Shaping a minibinder for a Mycena peptidase S26 protein

The target is a peptidase S26 domain-containing protein from the fungus Mycena. Its sequence, which may be one domain of the protein, is: MSRFFKSLGLKALKVINAAAALHLLSHFGTFATMSGPSMLPTLAADGEVGLEDRWSVRRNPDTVKRGDIITVRSPLDPRRVLCKRVTGLAGDIVSLDPSGEGILIPPGHMWIEGDNPANSRDSRNFGPVPMGLIEGRLVARIWPPSRFTVFRNPKESTA

The site consists largely of loops, where prolines and other nonpolar residues lie among arginines. The binder is a helical minibinder of 91 residues that starts as: MEEVDLDDPESVIETLAQIVSLYPDNPFIREYKELLISRAVEHAKKEGKDIREPLREAALKFYEEYLGRYIDREEFEERLEELLDEVEAAA

Computed backbone of the complex, before any changes:
């Protein structure tokens, strides 16, 4: 009797805790559908949902670090939002060609690249991008559950 | 390939206004900027409309929404005046 009721109460608590966790998570970001081939294989071209931090990033885009995956307003079309990885920040020198000159990223700018170079229009095509155009930072893939991933903050932990 | 509908005058003006946010001598977008200016001038001639004030208004709106934390207003307005002069010279 009491073991049976404890089991039922535990299931109810798990459901309540999951709902509370989702509600709490919604205070830290928004859910975003992700599409397009430019971030392959990191992000599938279709069918994935991420958790995006907009609040911290819009309050201060300088919290974005190298390696972060961001959503950004396209510098070539203000009605389009891109999803790219930050590969350079102000003061970095980027080389497009091993034999060519490096490009110094100006203050207030970043260098962004898609993970799929074969099918990505990014800073290799339009140069450094102002930090003010950042819309959000992708912190996790939450759907499908089988591909659940927290995208690690690359606070230079691997460098 | 163009990222914006070049046949829509409003879209061309908005995109050109956003170009001001890029640093002034960005060689990566030079051809794209020239194309946008050419199309804006063509649309203005066809419609008999001024380009200067609509472009200024769009650029300042974009500045207030996205750039006010990063670029001093006077510095942005200097960049904007340079763009407006380029557009006028192309007309």
């Amino acid at each position: 009797m009491s073991r049976f009721f404890k089991s039922l109460g535990l299931k109810a608590l798990k459901v309540i805790n999951a709902a509370a966790a989702l509600h709490l998570l919604s205070h830290f970001g928004t859910f975003a559908t992700m599409s397009g081939p430019s971030m392959l294989p990191t992000l599938a071209a279709d069918g994935e949902v991420g958790l995006e931090d907009r609040w911290s990033v819009r309050r201060n885009p300088d919290t974005v670090k190298r390696g972060d995956i961001i959503t950004v307003r396209s510098p070539l079309d203000p009605r389009r939002v891109l999803c790219k990885r930050v590969t350079g920040l102000a003061g970095d020198i980027v080389s497009l060609d091993p034999s060519g000159e490096g490009i110094l990223i100006p203050p207030g700018h970043m260098w962004i690249e898609g993970d799929n170079p074969a099918n990505s229009r990014d800073s290799r095509n339009f140069g450094p991008v102002p930090m003010g155009l950042i819309e959000g930072r992708l912190v996790a893939r939450i759907w499908p559950p089988s591909r659940f991933t927290v995208f690690r903050n690359p606070k230079e932990s691997t460098a | 390939m163009e990222e914006v509908d070049l046949d829509d005058p409003e879209s061309v003006i908005e995109t050109l206004a956003q170009i001001v946010s890029l640093y002034p001598d960005n060689p990566f977008i030079r051809e794209y900027k020239e194309l946008l200016i050419s199309r804006a001038v063509e649309h203005a001639k066809k419609e008999g409309k001024d380009i200067r004030e609509p472009l200024r208004e769009a650029a300042l709106k974009f500045y207030e929404e996205y750039l006010g934390r990063y670029i001093d207003r006077e510095e942005f307005e200097e960049r904007l005046e340079e763009l407006l002069d380029e557009v006028e010279a192309a007309a």

At the outset, the binder's first helix lies along target residues R73 to R79, the loop after it meets the region around target F126, and its third helix reaches target R73 and L133. All structures and effects on binding come from a computer model's assessment of the interface, not from measurement. Each design makes one or more swaps in the reference, the best binder so far, and is compared with it.

Q: Binder Y32, in the second helix, rests against target L76 and hydrogen-bonds to its backbone. What does Y32H do?

A: The design ranks about the same, so Y32 stays. H32 keeps the L76 contact without the hydrogen bond, and binder R69 now meets target P61. The bond appears dispensable while a ring still covers the leucine.

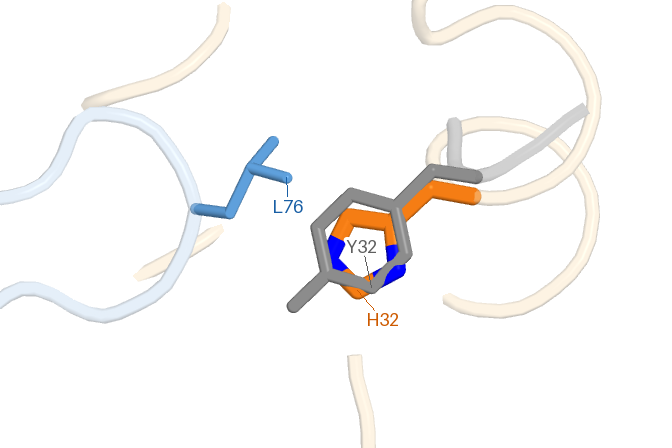
Y32H beside target L76, with the old side chain gray, the new one orange and the target blue. In every panel, a dashed line is a polar contact in that particular model; the text goes by what most predictions agree on, which may be fewer bonds.

Q: Binder T15, in the first helix, sits against target P78. How does T15F fare?

A: Predicted affinity falls, and the swap is dropped. The model cannot place this binder reliably, so its contacts are unknown. A phenyl ring may be too bulky for the space by the proline.

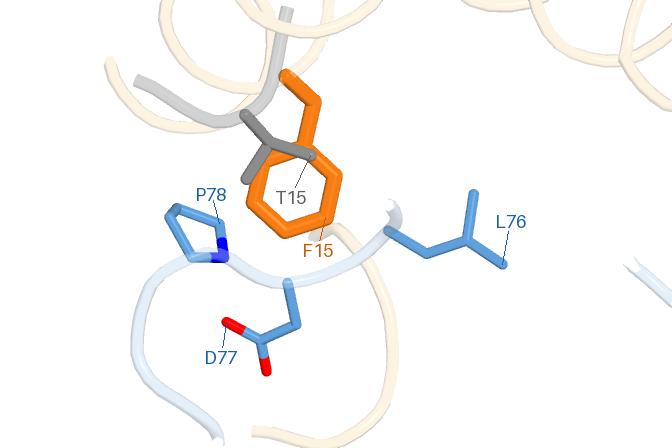
T15F with target L76, D77 and P78.

Q: In the binder's loops, M1 grazes target R121, E3 touches target L76 and forms salt bridges with R80 and R121, and F28 nestles among target L96, I103, N125, F126 and G127. What follows from M1I, E3N and F28L together?

A: The design ranks far worse and is set aside, with no dependable binding geometry. Losing the charge pairs or the aromatic ring could explain this, but the effects cannot be separated.

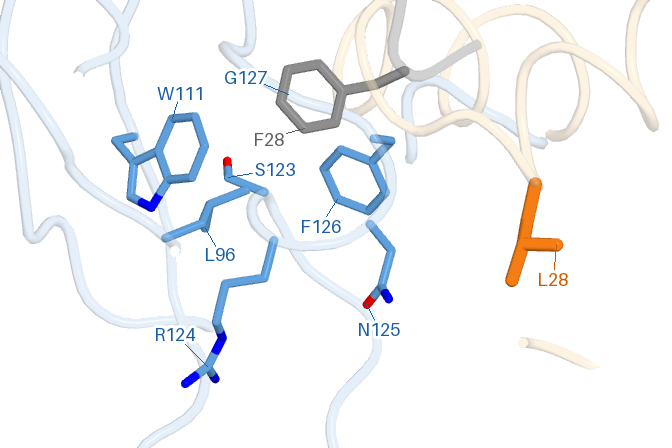
F28L, overlaid on the reference pose, with target L96, W111 and S123 to G127.

Q: Binder Y70, in the loop after the third helix, touches target P61 and G132. What happens when Y70F removes its hydroxyl?

A: Computed binding goes down, so Y70 stays. F70 touches the same residues, while binder R69 gains a hydrogen bond to the backbone of target R58 and binder Y23 loses target P106. These contacts do not clearly explain the decline.

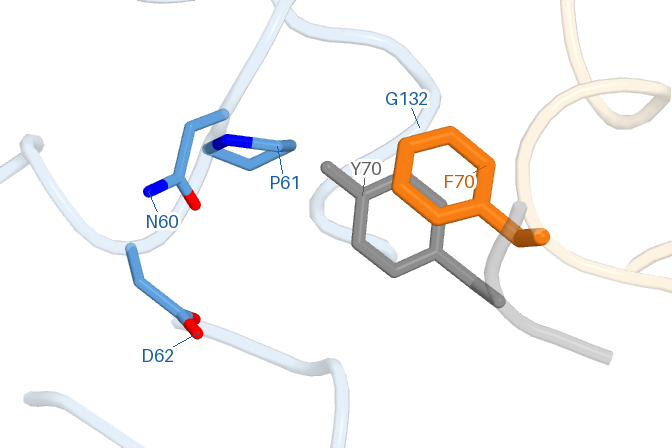
Y70F with target N60, P61, D62 and G132.

Q: Binder F28 occupies the patch formed by target L96, I103 and N125 to G127. How does F28I do alone?

A: It is computed to be unfavorable and is not kept. The binder's placement becomes uncertain. Isoleucine is also nonpolar, but its smaller, branched shape probably cannot cover the patch as a flat ring does.

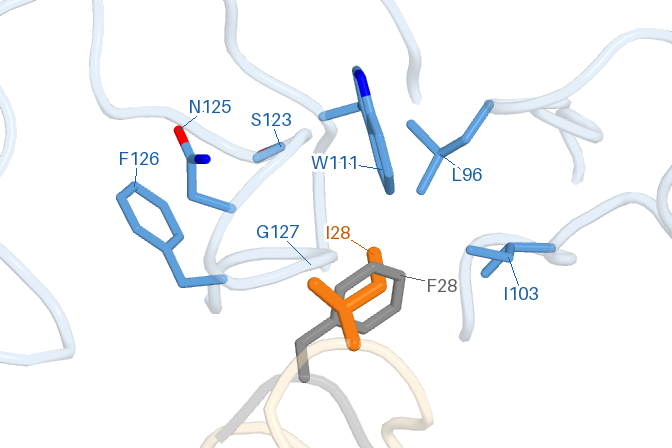
F28I among target residues including L96, I103, W111 and F126.

Q: Binder E3 pairs with target R80 and R121. In the first helix, binder Q18 touches target R73 and P78 and hydrogen-bonds to the backbone of S74 and P75, while binder L22 contacts target P75 and P130. What comes of E3K, Q18S and L22I?

A: Predicted affinity is lower, and the reference stands. No trustworthy pose emerges. Lysine may be repelled by the arginines, though either helix swap could also be responsible.

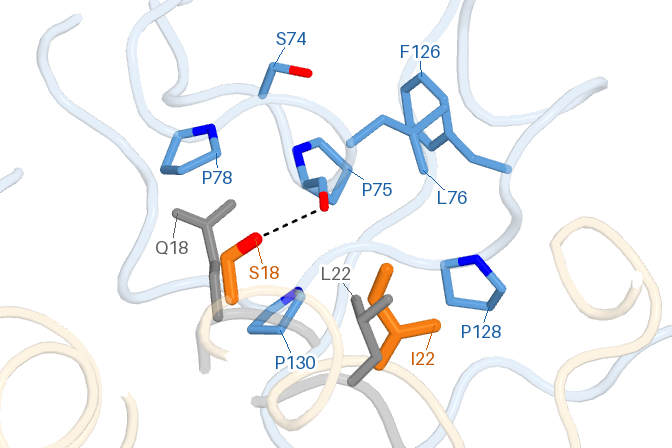
Q18S and L22I with target residues including S74, P75, P78 and P130.

Q: T15W puts an indole where the binder's threonine meets target P78. How does it rank?

A: It ranks far worse and is discarded. The model finds no convincing way to dock it. Tryptophan plausibly holds the first helix away from the target loop.

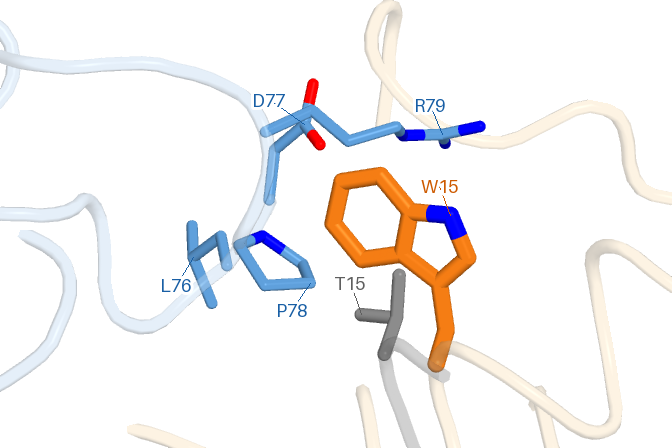
T15W with target L76 to R79.

Q: T15Y offers both a ring and a hydroxyl at that same contact with target P78. What is the result?

A: Predicted affinity falls sharply, and T15 remains. The pose is again unresolved. All three aromatic swaps are unfavorable, which suggests a lack of room that a hydroxyl cannot offset.

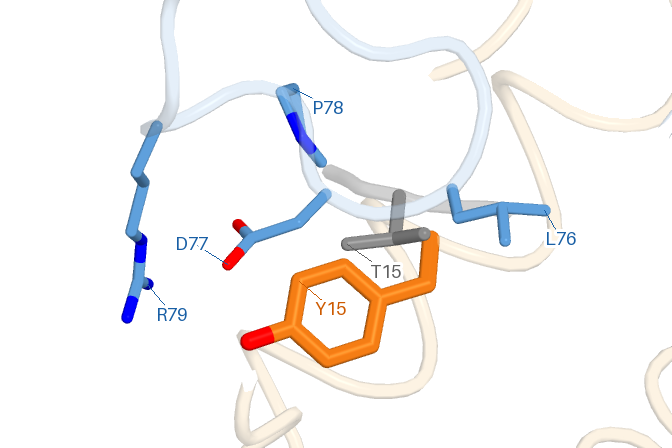
T15Y with target L76 to R79.

Q: Binder M1 brushes target R121, binder E3 pairs with target R80 and R121, and binder Y32 holds target L76. What do M1Q, E3N and Y32G do together?

A: Computed binding goes down steeply, and none is kept. The new contacts cannot be read with confidence. Glycine removes the ring and may loosen the second helix, but the lost charge at binder position 3 could matter too.

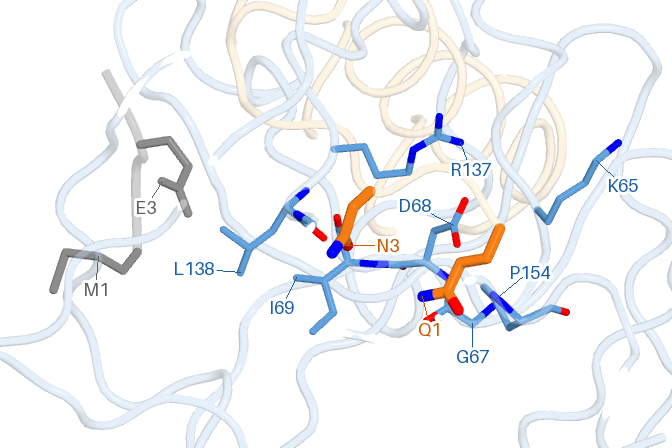
E3N and M1Q, overlaid on the reference pose, with target residues including K65, D68, R137 and R152.

Q: Binder S11, in the first helix, hydrogen-bonds to target R79. How does S11Y fare?

A: Predicted affinity rises, and this design becomes the reference. Y11 hydrogen-bonds to target D77 and lies across D77, P78 and R79. The ring probably helps by covering more of the loop while still offering a polar tip.

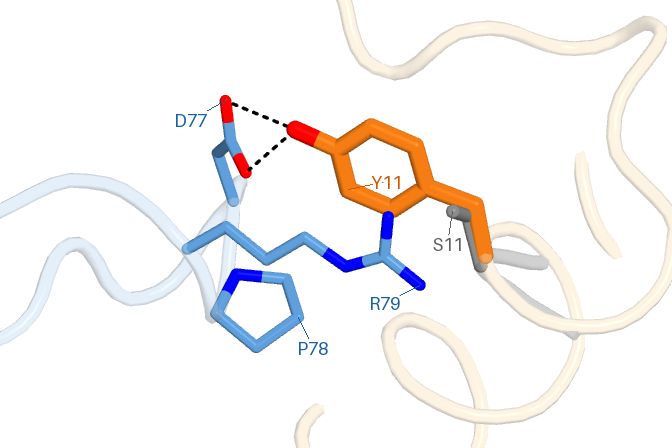
S11Y with target D77, P78 and R79.

Q: Binder D8, in a loop, skims target R79, and binder S21, in the first helix, skims target H109 and P130. Binder Q18 hydrogen-bonds to target R73 and the backbone of S74 and P75. What about D8R, Q18K and S21E?

A: The design ranks worse and is dropped. On the binder, R8 has no lasting contact, K18 keeps only target P78, and E21 just reaches target H109. Binder Y11 also loses target D77 and P78. Lost hydrogen bonds and added positive charge near the target's arginines are plausible causes, though no swap is isolated.

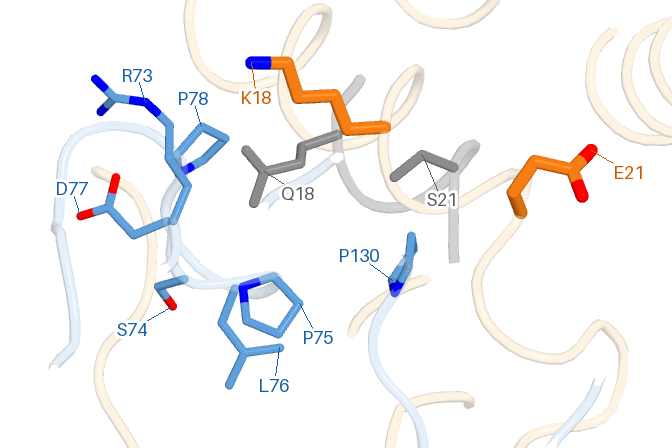
Q18K and S21E with target R73 to P78 and P130.

Q: Besides making those hydrogen bonds, binder Q18 leans on target P75 and P78. What does Q18T do by itself?

A: Predicted affinity is much lower, so the reference keeps Q18. The model gives no reliable placement. With the neighboring residues unchanged, the shorter threonine may give up glutamine's bonds and gain nothing in return.

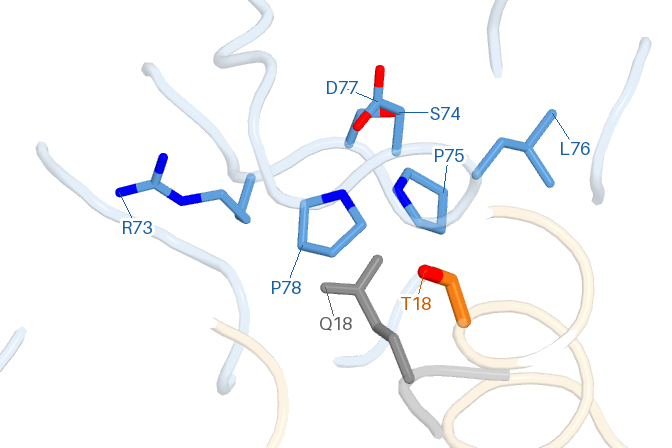
Q18T with target R73 to P78.

Q: Binder E14, in the first helix, now forms salt bridges with target R73 and R79 and touches P78. What is the effect of E14L?

A: Computed binding is essentially unchanged, and E14 stays. L14 only grazes target P78, while binder L67 picks up target P130. The salt bridges may contribute little, or the new contact may offset their loss.

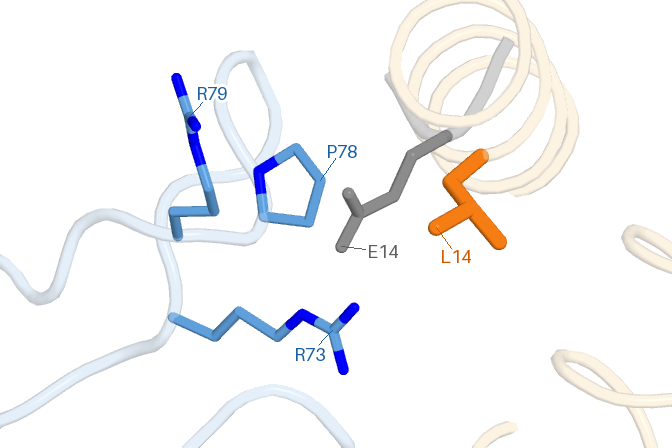
E14L with target R73, P78 and R79.

Q: Binder Y23, in the loop after the first helix, rests on target P128. How does Y23L rank?

A: It ranks better and joins S11Y in the reference. L23 has no persistent target contact, and target P130 trades binder L22 for binder L67. The contacts do not explain the gain well, although a smaller residue might let the binder settle differently.

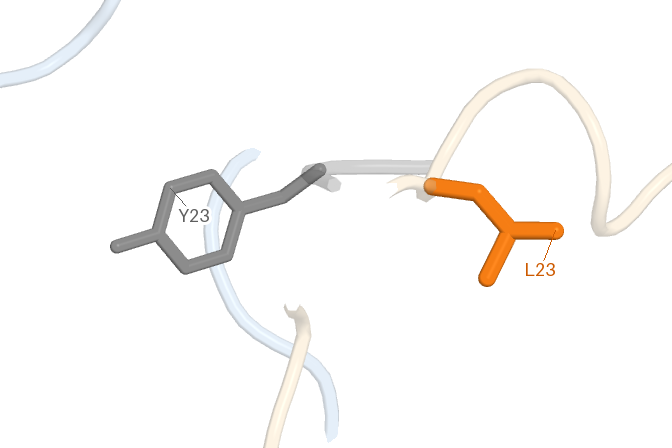
Y23L, with the old binder overlaid on the new pose and no target residue near enough to draw.

Q: In this reference, binder E14 has a salt bridge to target R79. What happens when E14D shortens the side chain?

A: Predicted affinity holds about level, and the swap is not adopted. D14 loses the bridge and makes only glancing contact with target P78. As with leucine, this suggests that the charge pair adds little.

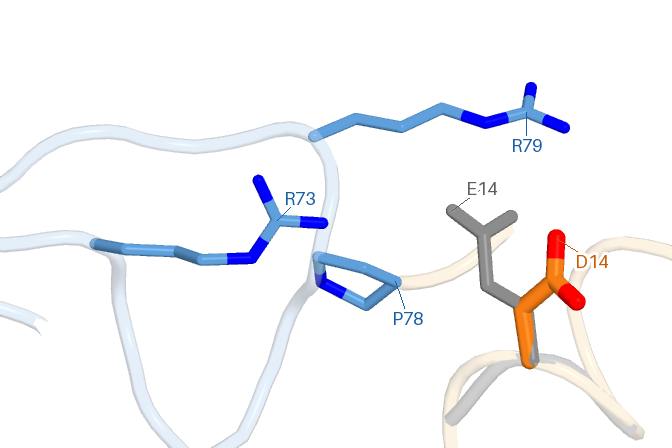
E14D with target R73, P78 and R79.

Q: Binder T15 still sits against target P78. How does T15M, with its flexible side chain, fare?

A: The swap is computed to be unfavorable, so T15 stays. M15 keeps the proline contact, but binder V4 loses target D77 and binder Q18 no longer rests against target R73. The extra length probably disturbs nearby contacts, consistent with a tight space.

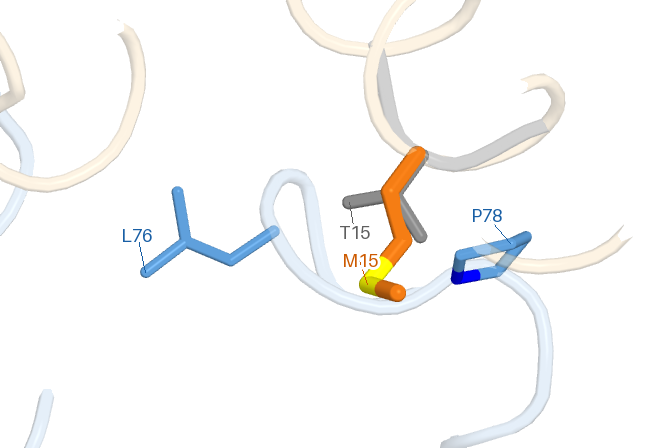
T15M with target L76 and P78.

Q: Binder Y66, in the third helix, hydrogen-bonds to target R73 and lies against R73 and L133. What does Y66F do?

A: The ranking hardly moves, and Y66 is retained. F66 touches both target residues without the hydrogen bond, so the ring seems to matter more than the hydroxyl.

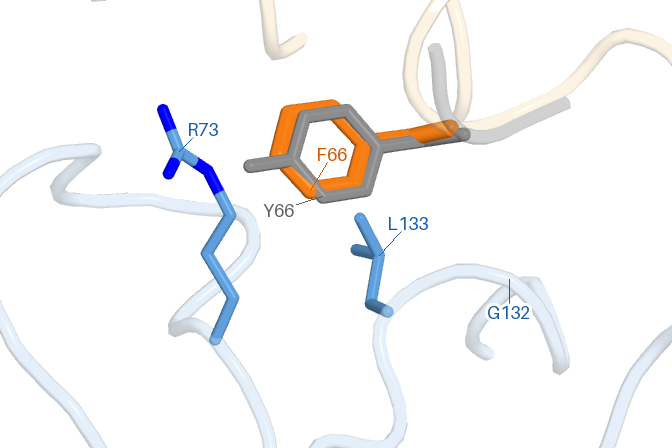
Y66F with target R73, G132 and L133.

Q: Along the first helix, binder Q18 hydrogen-bonds to target R73, S74 and P75, binder I19 lightly touches target P75 and L76, and binder L22 rests on target P75. What comes of Q18T, I19V and L22A together?

A: Predicted affinity is higher, and all three enter the reference. Binder T18 sits against target P75 and P78, V19 against target L76, and A22 against target P130, while binder L23 now reaches target P75. Glutamine's hydrogen bonds are gone, as are binder D8's salt bridge to target R79 and the contacts of binder Y11 with target P78 and binder F28 with target R124. Shrinking these neighbors together may let the helix fit the prolines more snugly. Q18T alone ranks far worse in a reference that still has Y23, so its effect evidently depends on its surroundings.

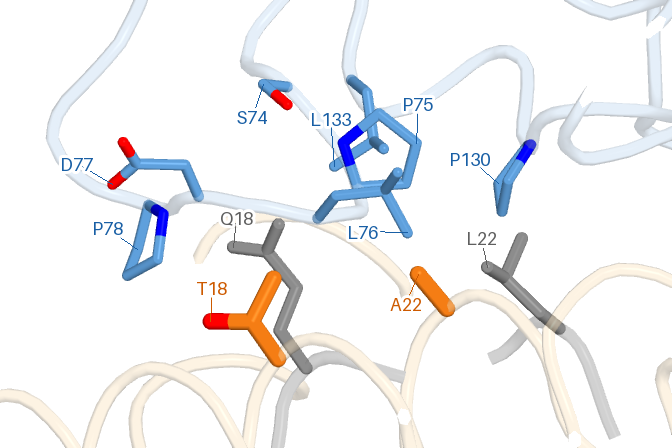
Q18T and L22A with target S74 to P78, P130 and L133.

This design is the best overall. It carries S11Y, Q18T, I19V, L22A and Y23L, ranks far better than the start, and has a confidently predicted interface. Its sequence is: MEEVDLDDPEYVIETLATVVSALPDNPFIREYKELLISRAVEHAKKEGKDIREPLREAALKFYEEYLGRYIDREEFEERLEELLDEVEAAA

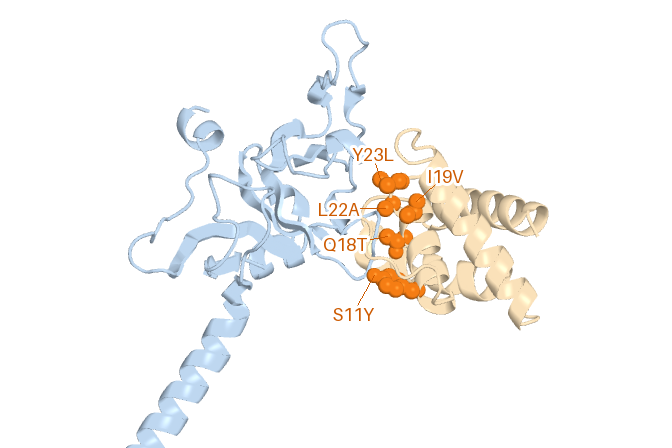
The final complex, with the target pale blue, the binder pale orange and side chains that differ from the start as orange spheres.

The predictions favor a binder whose first helix fits closely along the target loop from P75 to R79. That means tyrosine at binder position 11, a compact residue such as threonine at 15, and small side chains at 18, 19 and 22 introduced as a set, with leucine at 23. They also favor phenylalanine at binder position 28, against target L96, I103 and F126, and tyrosine at 70, beside target P61. Binder N26, I29, F62 and L67 contribute contacts as well, but their preferences are untested.

Some polar contacts look optional: binder position 14 tolerates losing its salt bridges, and 32 and 66 tolerate losing hydrogen bonds when a ring remains. The predictions argue against long or aromatic side chains at 15, isoleucine at 28, phenylalanine at 70, and threonine at 18 without changes to its neighbors. Designs that replace binder E3 also rank worse, but each carries other swaps and E3 is not among the final contacts, so its importance remains uncertain.